# Fitting a minibinder to a putative enoyl-CoA hydratase

How does a small protein grip a surface where greasy side chains, charges and exposed backbone lie side by side? Nonpolar groups need a close fit, while polar groups need partners to replace the water they lose. This is the problem posed by a site of loops and helices on putative enoyl-CoA hydratase 1 from Alphaproteobacteria.

The target sequence, possibly one domain of the protein: MRSLSRKAFKACLGQTFAPSRWFQVDQSRIDAFAATTDDHQFIHVDPEAAAQTQFAGTIAHGFLTLSMLSAMYYDAVPAIDGAELGVNYGFNKLRFLSPVKAGAYVRGHFTLTTVRQIKDDQLTNIWDVSVEIKGQERPALVAEWIGQQYF

The starting minibinder, 76 residues long: DEKLFDFDSKGKHEEVNKDFGGEKYLIAALKMRVDDKDEINVFIFDEDDDQRGQFEVPLDEDVDEVLEKKLRKIQQ

Co-folded model of the target and the binder:
Amino acid sequence: MRSLSRKAFKACLGQTFAPSRWFQVDQSRIDAFAATTDDHQFIHVDPEAAAQTQFAGTIAHGFLTLSMLSAMYYDAVPAIDGAELGVNYGFNKLRFLSPVKAGAYVRGHFTLTTVRQIKDDQLTNIWDVSVEIKGQERPALVAEWIGQQYF
Amino acid sequence: DEKLFDFDSKGKHEEVNKDFGGEKYLIAALKMRVDDKDEINVFIFDEDDDQRGQFEVPLDEDVDEVLEKKLRKIQQ
């Protein structure tokens, strides 16, 4: 079985799922994101210049790390039986806490803090999210993430 | 002993129907993070979708043994 019943999902309210697998944020991923977003600031894409900064090398865009939440979520959180469409609705809070150096590994932690049945065919869920950097206590980011599931 | 659950490094959840003591249950087991460790969190629902129980066990513990003890208590 690859999905979870709606009743079992609702019972997870207040609990933290096992984290996602590790995702590497290597330089090629950063360069691709820079190209996609037109954000070529030297701290992301120029290893020689970035080596001279307090970061001692290139770092990921904060928004690159944020954009990887979907992949982390799909790995960490079961799909719900009968759900046809998930919509990224927004955030109540978001803070970027630590730089993610090129080559670092990140993974997502998801705590289900709110489940609201809007209609028979719609759930609104709120997640406390933390993106862990392997080997560090301080996360890359923390957020309150709002999603909607349509049945 | 019938094994309903066998978690590995890739498995994060299982959901099965179990007949016990003439009653039918839906059993959902998920890996959850508690502090800095993963554990198995198990929910027990009856045929009316009411939650009848919940328990947590370490990853290396036999979920099926604990489940049967809990189901016996639920039916008392």

Every structure and every verdict on binding here comes from prediction, and none from measurement. The binder meets the target with three strands and nearby loops. Each mutant is made from, and compared with, the best design so far, called the incumbent.

## L30R

Problem: What happens when L30R replaces a leucine on the binder's second strand with arginine?

Solution: The mutant comes out far behind in the prediction. Binder L30 rests against target L4 and C12, whereas the arginine version has no reliable binding geometry. The likely cost is forcing a long, charged side chain into a nonpolar patch.

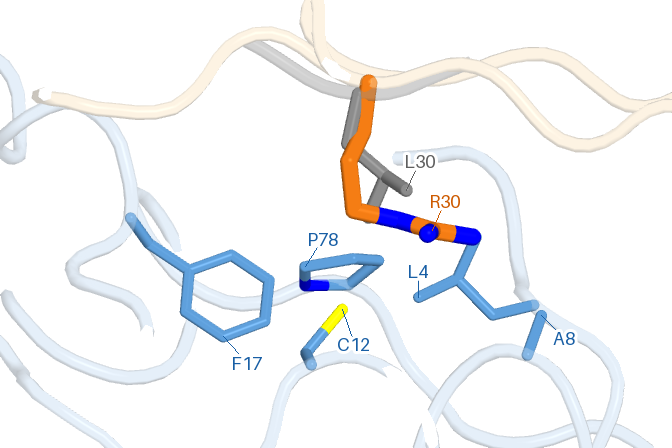
L30R near target L4, C12 and F17, with the old side chain gray, the new one orange and target residues blue. Each close-up shows one of several predicted models, with close polar atoms joined by dashes; the text goes by what most predictions agree on, which may be fewer bonds.

## L30Y

Problem: How does an uncharged aromatic replacement, L30Y, fare?

Solution: It is strongly disfavored by the calculation. No convincing complex emerges to replace leucine's fit against target L4 and C12. Tyrosine and arginine are both larger and more polar than leucine, so either property could be responsible.

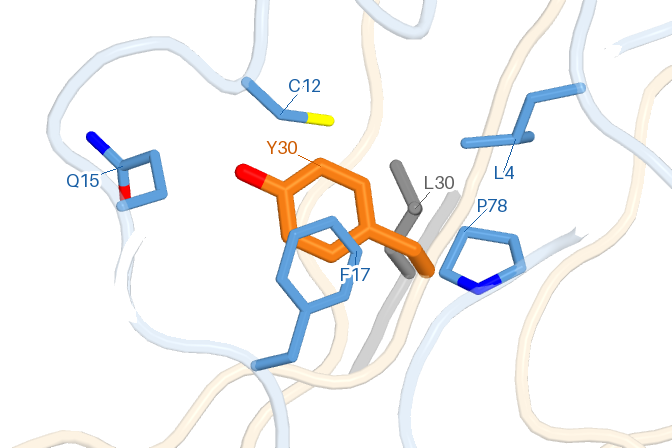
L30Y beside target L4, C12, Q15 and F17.

## R33K

Problem: R33K exchanges one positive side chain for another on the second strand. Does the difference matter?

Solution: The mutation is expected to reduce affinity greatly. Binder R33 forms a backbone hydrogen bond with target T16 and lies against T16 and P19, despite the target's positive R107 nearby. With lysine, the binder cannot be placed confidently. Arginine's flat guanidinium group may supply a fit that charge alone cannot.

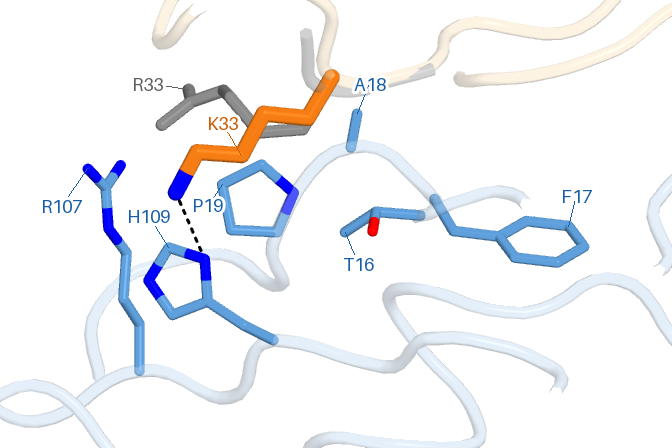
R33K with target T16, P19 and R107.

## R33F

Problem: What does a flat, neutral ring do at this position, as in R33F?

Solution: It comes out behind in the prediction. Phenylalanine keeps the backbone bond and the contacts with target T16 and P19, reaches H109, and removes the like charge near R107. Binder E15 also gains contact with target L4. These apparent gains leave the setback unexplained.

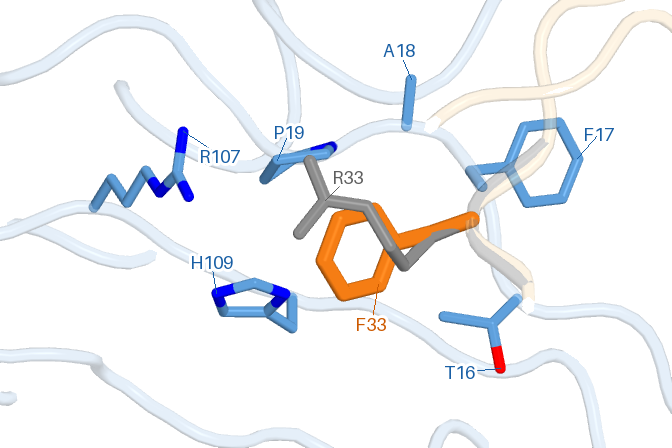
R33F among target T16, P19, R107 and H109.

## R33L

Problem: Where does R33L, with its branched hydrocarbon side chain, stand?

Solution: The calculation strongly disfavors it. No dependable arrangement replaces arginine's contacts with target T16 and P19. Relieving possible repulsion from target R107 appears insufficient, and the starting design remains the incumbent.

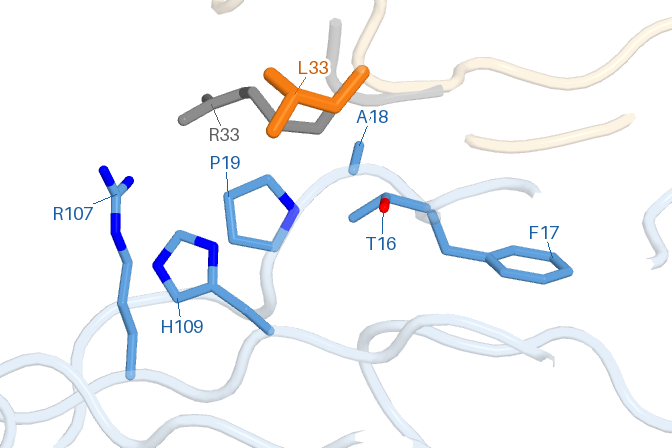
R33L near target T16, P19 and R107.

## K12R+E14K

Problem: K12R+E14K keeps a positive charge in a binder loop and reverses a charge on the first strand. What is the combined effect?

Solution: The pair is expected to enhance affinity, and both mutations enter the incumbent. Binder K12 hydrogen-bonds to the backbone of target P19 and touches D75 and A76. Arginine retains these contacts and adds bonds to the target backbone at A18 and D75, as suits a group rich in hydrogen-bond donors. Binder position 14 has no steady target contact before or after. The visible gains are at position 12, but neither mutation is tested alone, so the credit stays with the pair.

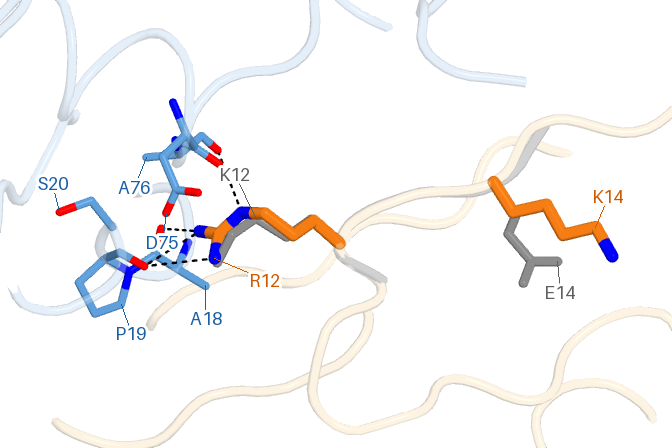
K12R+E14K with target A18, P19, D75 and A76.

## R33V

Problem: Valine is common in strands. How does R33V compare with the new incumbent?

Solution: It falls far behind in the prediction. The backbone bond and packing at target T16 survive, but the contact with P19 disappears. Valine is probably too short to span both, although reach cannot explain every result here, given lysine and phenylalanine.

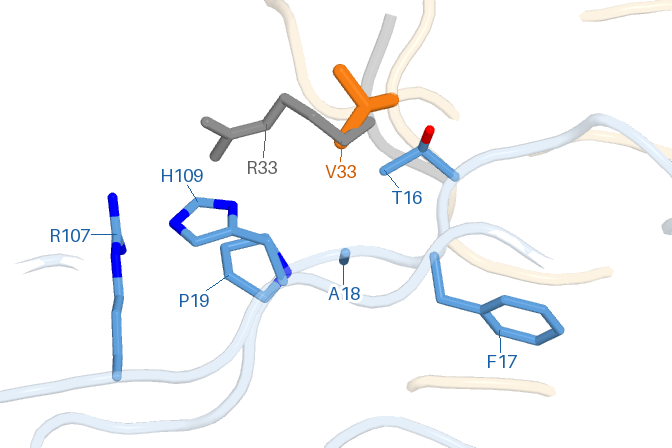
R33V alongside target T16, P19 and R107.

## R12Y

Problem: What follows when R12Y puts a ring and a hydroxyl into the binder loop?

Solution: Predicted affinity drops sharply. Arginine's bonds to the target backbone at A18, P19 and D75 vanish, and tyrosine only grazes target R2. New contacts from binder H13, E15 and K31 to target S3, L4 and A18, respectively, do not compensate. This suggests that the lost hydrogen bonds matter considerably.

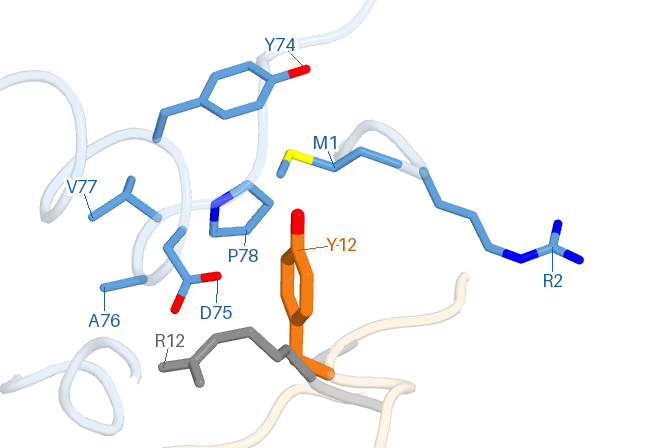
R12Y with target R2, D75, A76 and P78.

## E15K

Problem: E15K turns a negative residue on the first strand positive. Which way does the prediction move?

Solution: The mutant is heavily disfavored by the calculation. Binder E15 sits near the target's negative D81, so reversal might look attractive. But glutamate also hydrogen-bonds to the backbone and side chain of target S5. Lysine's charged tip cannot accept hydrogen bonds, which may explain why no credible complex appears.

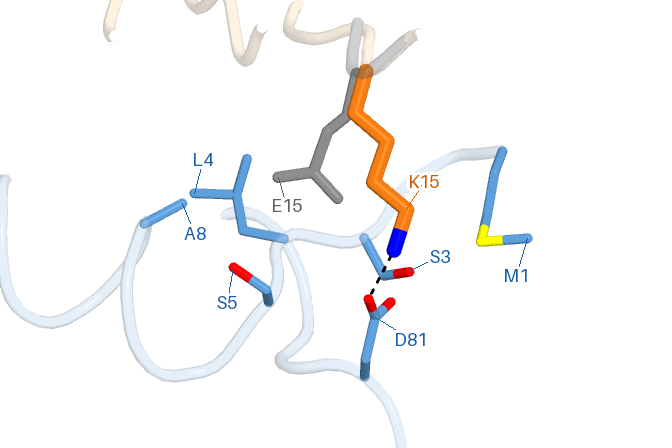
E15K near target L4, S5 and D81.

## K31F

Problem: What comes of trading a second-strand lysine for phenylalanine in K31F?

Solution: This is expected to reduce affinity substantially. The backbone bond to target A18 persists, and the ring adds packing against that residue. Binder E15 and L30 also pick up contacts with target L4 and F17, respectively. Nothing in these contacts accounts for the loss.

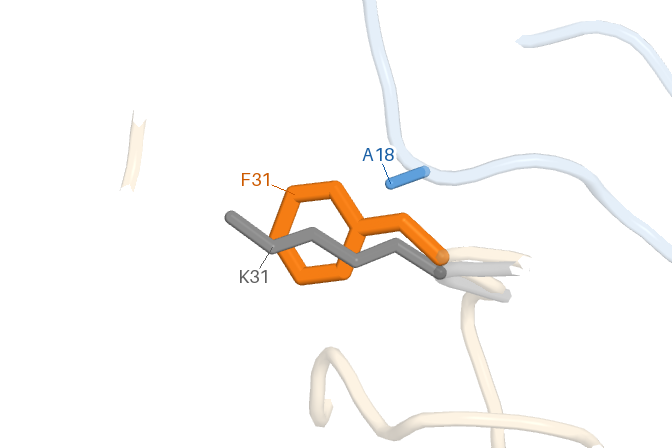
K31F beside target A18.

## D38L

Problem: D38L replaces an acid on the third strand with a nonpolar residue. What changes?

Solution: The mutant comes out about level in the prediction and is not retained. Aspartate only brushes target A18 and P19, while leucine settles against A18. Meanwhile, binder R33 exchanges its contact with target P19 for one with H109. These shifts may cancel or simply matter little.

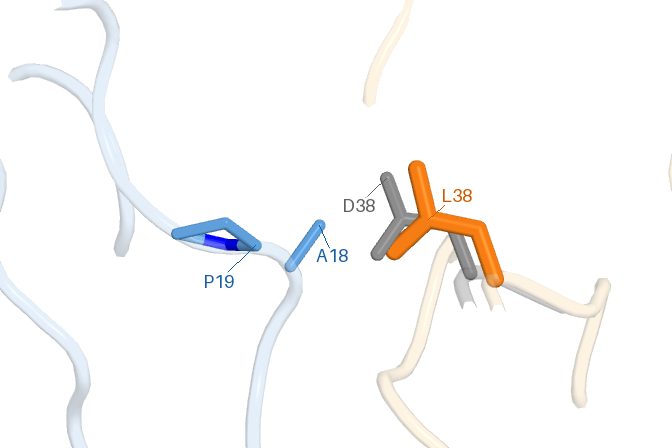
D38L with target A18 and P19.

## R12H+L30W

Problem: How does the binder respond to rings in both the loop and the second strand, R12H+L30W?

Solution: The calculation disfavors the pair by a wide margin, finding no trustworthy bound arrangement. Histidine may be too short for arginine's bonds to target A18, P19 and D75, and tryptophan too bulky for leucine's place against target L4 and C12. Their effects cannot be separated.

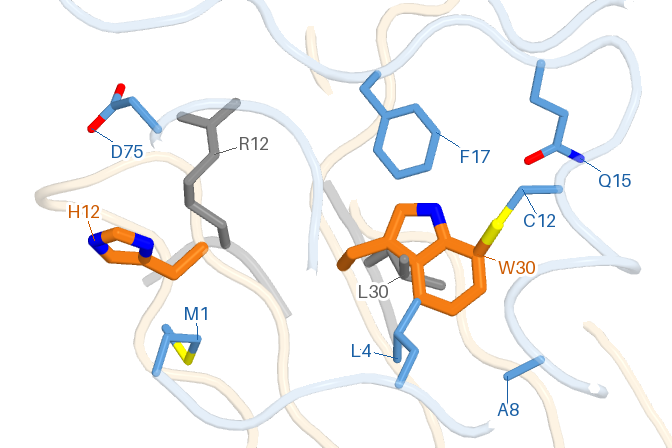
R12H+L30W among target L4, C12, F17 and D75.

## M32F+R33L

Problem: What is the result of altering neighbors on the second strand with M32F+R33L?

Solution: The pair comes out behind in the prediction. Phenylalanine keeps methionine's contacts with target C12, Q15 and F17 and adds T16, while leucine retains only the backbone bond to T16. Binder N41 loses its hydrogen bond to target Q15, and binder F43 loses touch with target C12. The ring may displace these third-strand residues, but its own effect is not isolated.

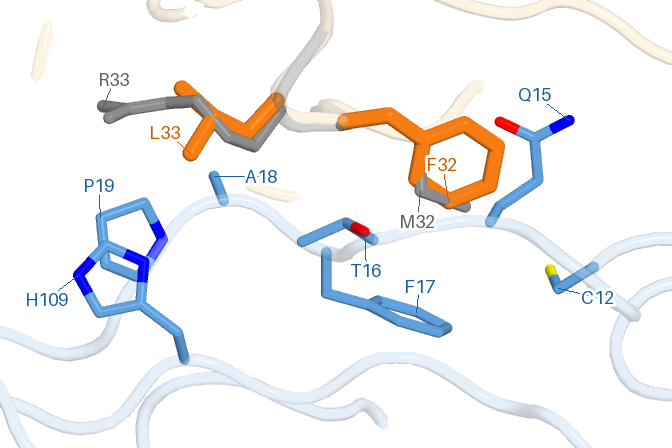
M32F+R33L with target C12, Q15, T16 and F17.

## H13F

Problem: H13F swaps a polar ring for a nonpolar one on the first strand. How does it fare?

Solution: It is favored by the calculation and joins the incumbent. Histidine contacts target R2, L4 and P78 and hydrogen-bonds to the S3 backbone. Phenylalanine gives up that bond but lies against all of these residues, and binder K31 gains contact with target A18. A hydrocarbon ring plausibly suits the leucine and proline surface well enough to repay the lost bond.

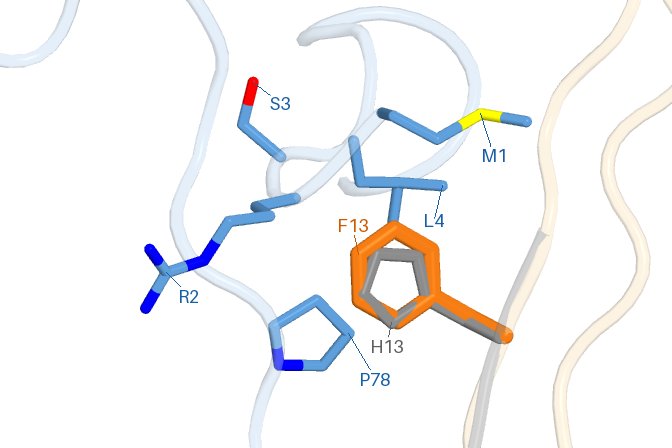
H13F beside target R2, S3, L4 and P78.

## R12E+D49E

Problem: R12E+D49E reverses one loop charge and lengthens an acid in another loop. What is the outcome?

Solution: The pair is expected to reduce affinity severely, and its placement on the target is uncertain. In the incumbent, binder R12 supplements its hydrogen bonds with a salt bridge to target D75, while binder D49 pairs with target K7. Glutamate at position 12 would probably repel D75 and cannot donate those bonds, though D49E may also contribute.

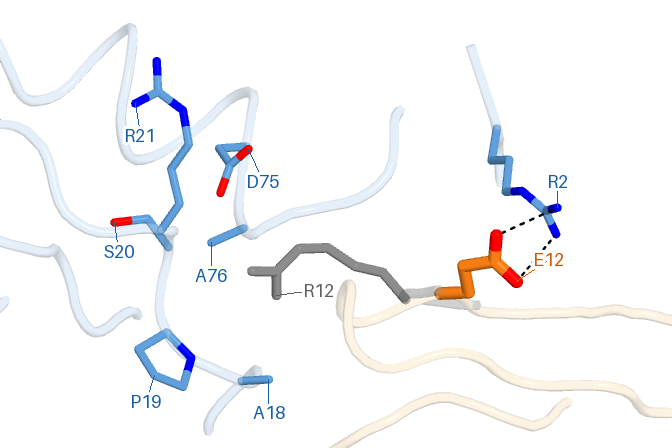
R12E near target A18, P19, D75 and A76.

## E15K on the F13 background

Problem: What does E15K do now that the binder carries F13?

Solution: It again comes out far behind in the prediction, without a dependable complex. Glutamate's hydrogen bonds to target S5 still seem to outweigh any attraction lysine could have for target D81.

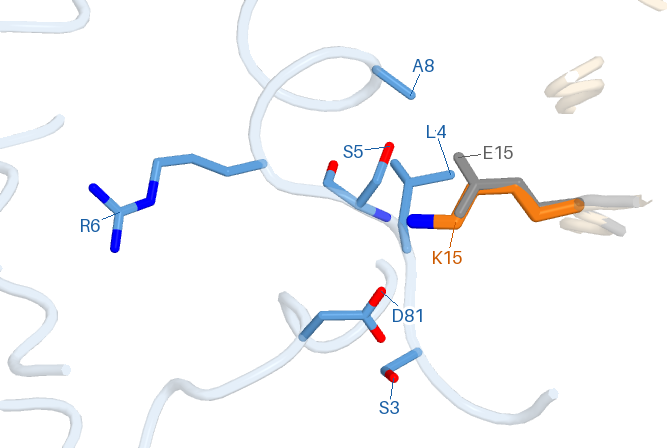
E15K laid onto the earlier design's pose, with target S5, R6 and D81.

## E15F

Problem: And if E15F removes the charge altogether?

Solution: The calculation strongly disfavors this too, and no well-defined complex results. Phenylalanine, like lysine, cannot reproduce glutamate's bonds to target S5. Together they point to a need for a hydrogen-bond acceptor here.

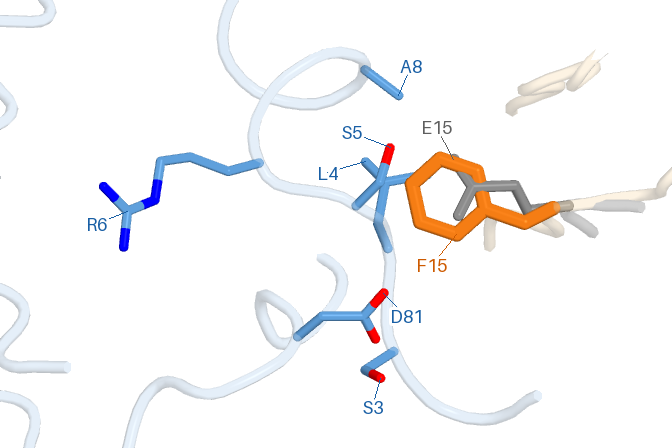
E15F laid onto the earlier design's pose, near target L4, S5 and D81.

## L26D

Problem: What happens when L26D puts a short acid in place of a second-strand leucine?

Solution: The mutant comes out ahead in the prediction and becomes the incumbent. Leucine merely leans on target K7, whereas aspartate keeps that contact and adds a salt bridge. Binder K31 loses its packing against target A18. The charge pairing probably explains the gain, with binder D26 and D49 now sharing the same lysine.

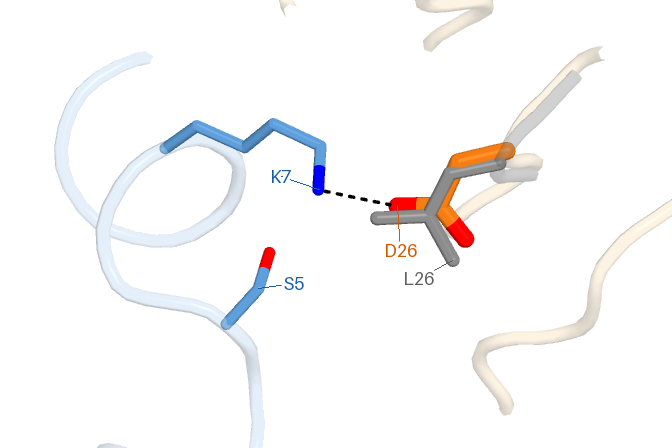
L26D with target S5 and K7.

## R33L on the D26 background

Problem: How does R33L fare in a binder carrying R12, F13, K14 and D26?

Solution: It is expected to reduce affinity, so arginine stays. This time the complex is modelled with leucine keeping the backbone bond and packing at target T16. Like valine, however, it misses target P19, which may contribute to the loss.

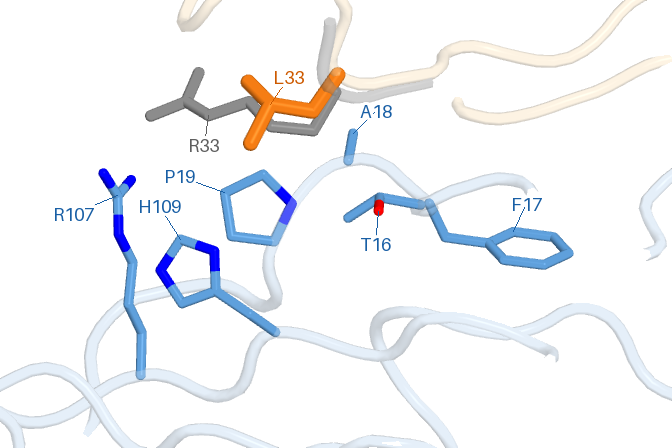
R33L beside target T16, P19, R107 and H109.

## What this target wants

The best design carries K12R+H13F+E14K+L26D. It comes out far ahead of the start in the prediction, with a confidently modelled interface.

Its sequence: DEKLFDFDSKGRFKEVNKDFGGEKYDIAALKMRVDDKDEINVFIFDEDDDQRGQFEVPLDEDVDEVLEKKLRKIQQ

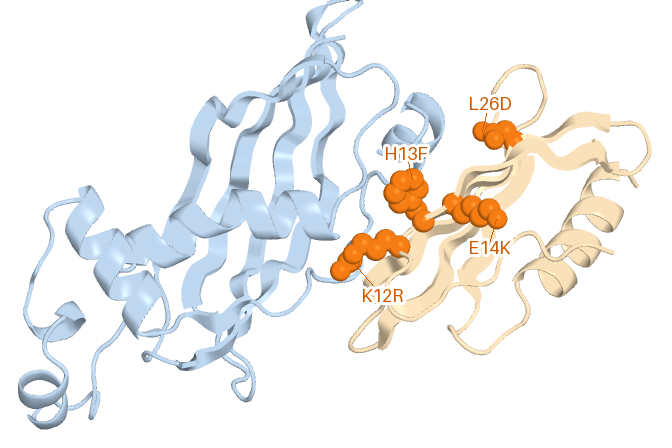
The whole final complex, with the target pale blue, the binder pale orange and side chains that differ from the start as orange spheres.

The predictions favor a binder whose second strand pairs, through the backbone at positions 31 and 33, with target A18 and T16. Around this they favor specific polar partners: arginine at 12 for the target backbone and D75, glutamate at 15 for target S5, and aspartate at 26 joining binder D49 at target K7. Arginine at 33 is preferred over every replacement tried.

For the nonpolar surface around target L4, they favor phenylalanine at 13 and leucine at 30. Binder M32, F43 and F45 extend the packing, and binder N41 bonds to target Q15, although none of these is tested alone. Binder K14 has no demonstrated role of its own.

The predictions argue against larger or more polar residues at 30, phenylalanine at 31, and giving up the hydrogen-bonding side chains at 12 and 15. They also caution against replacing binder E15 or R33 merely because a like charge lies nearby, since the contacts those residues already make appear to be worth more.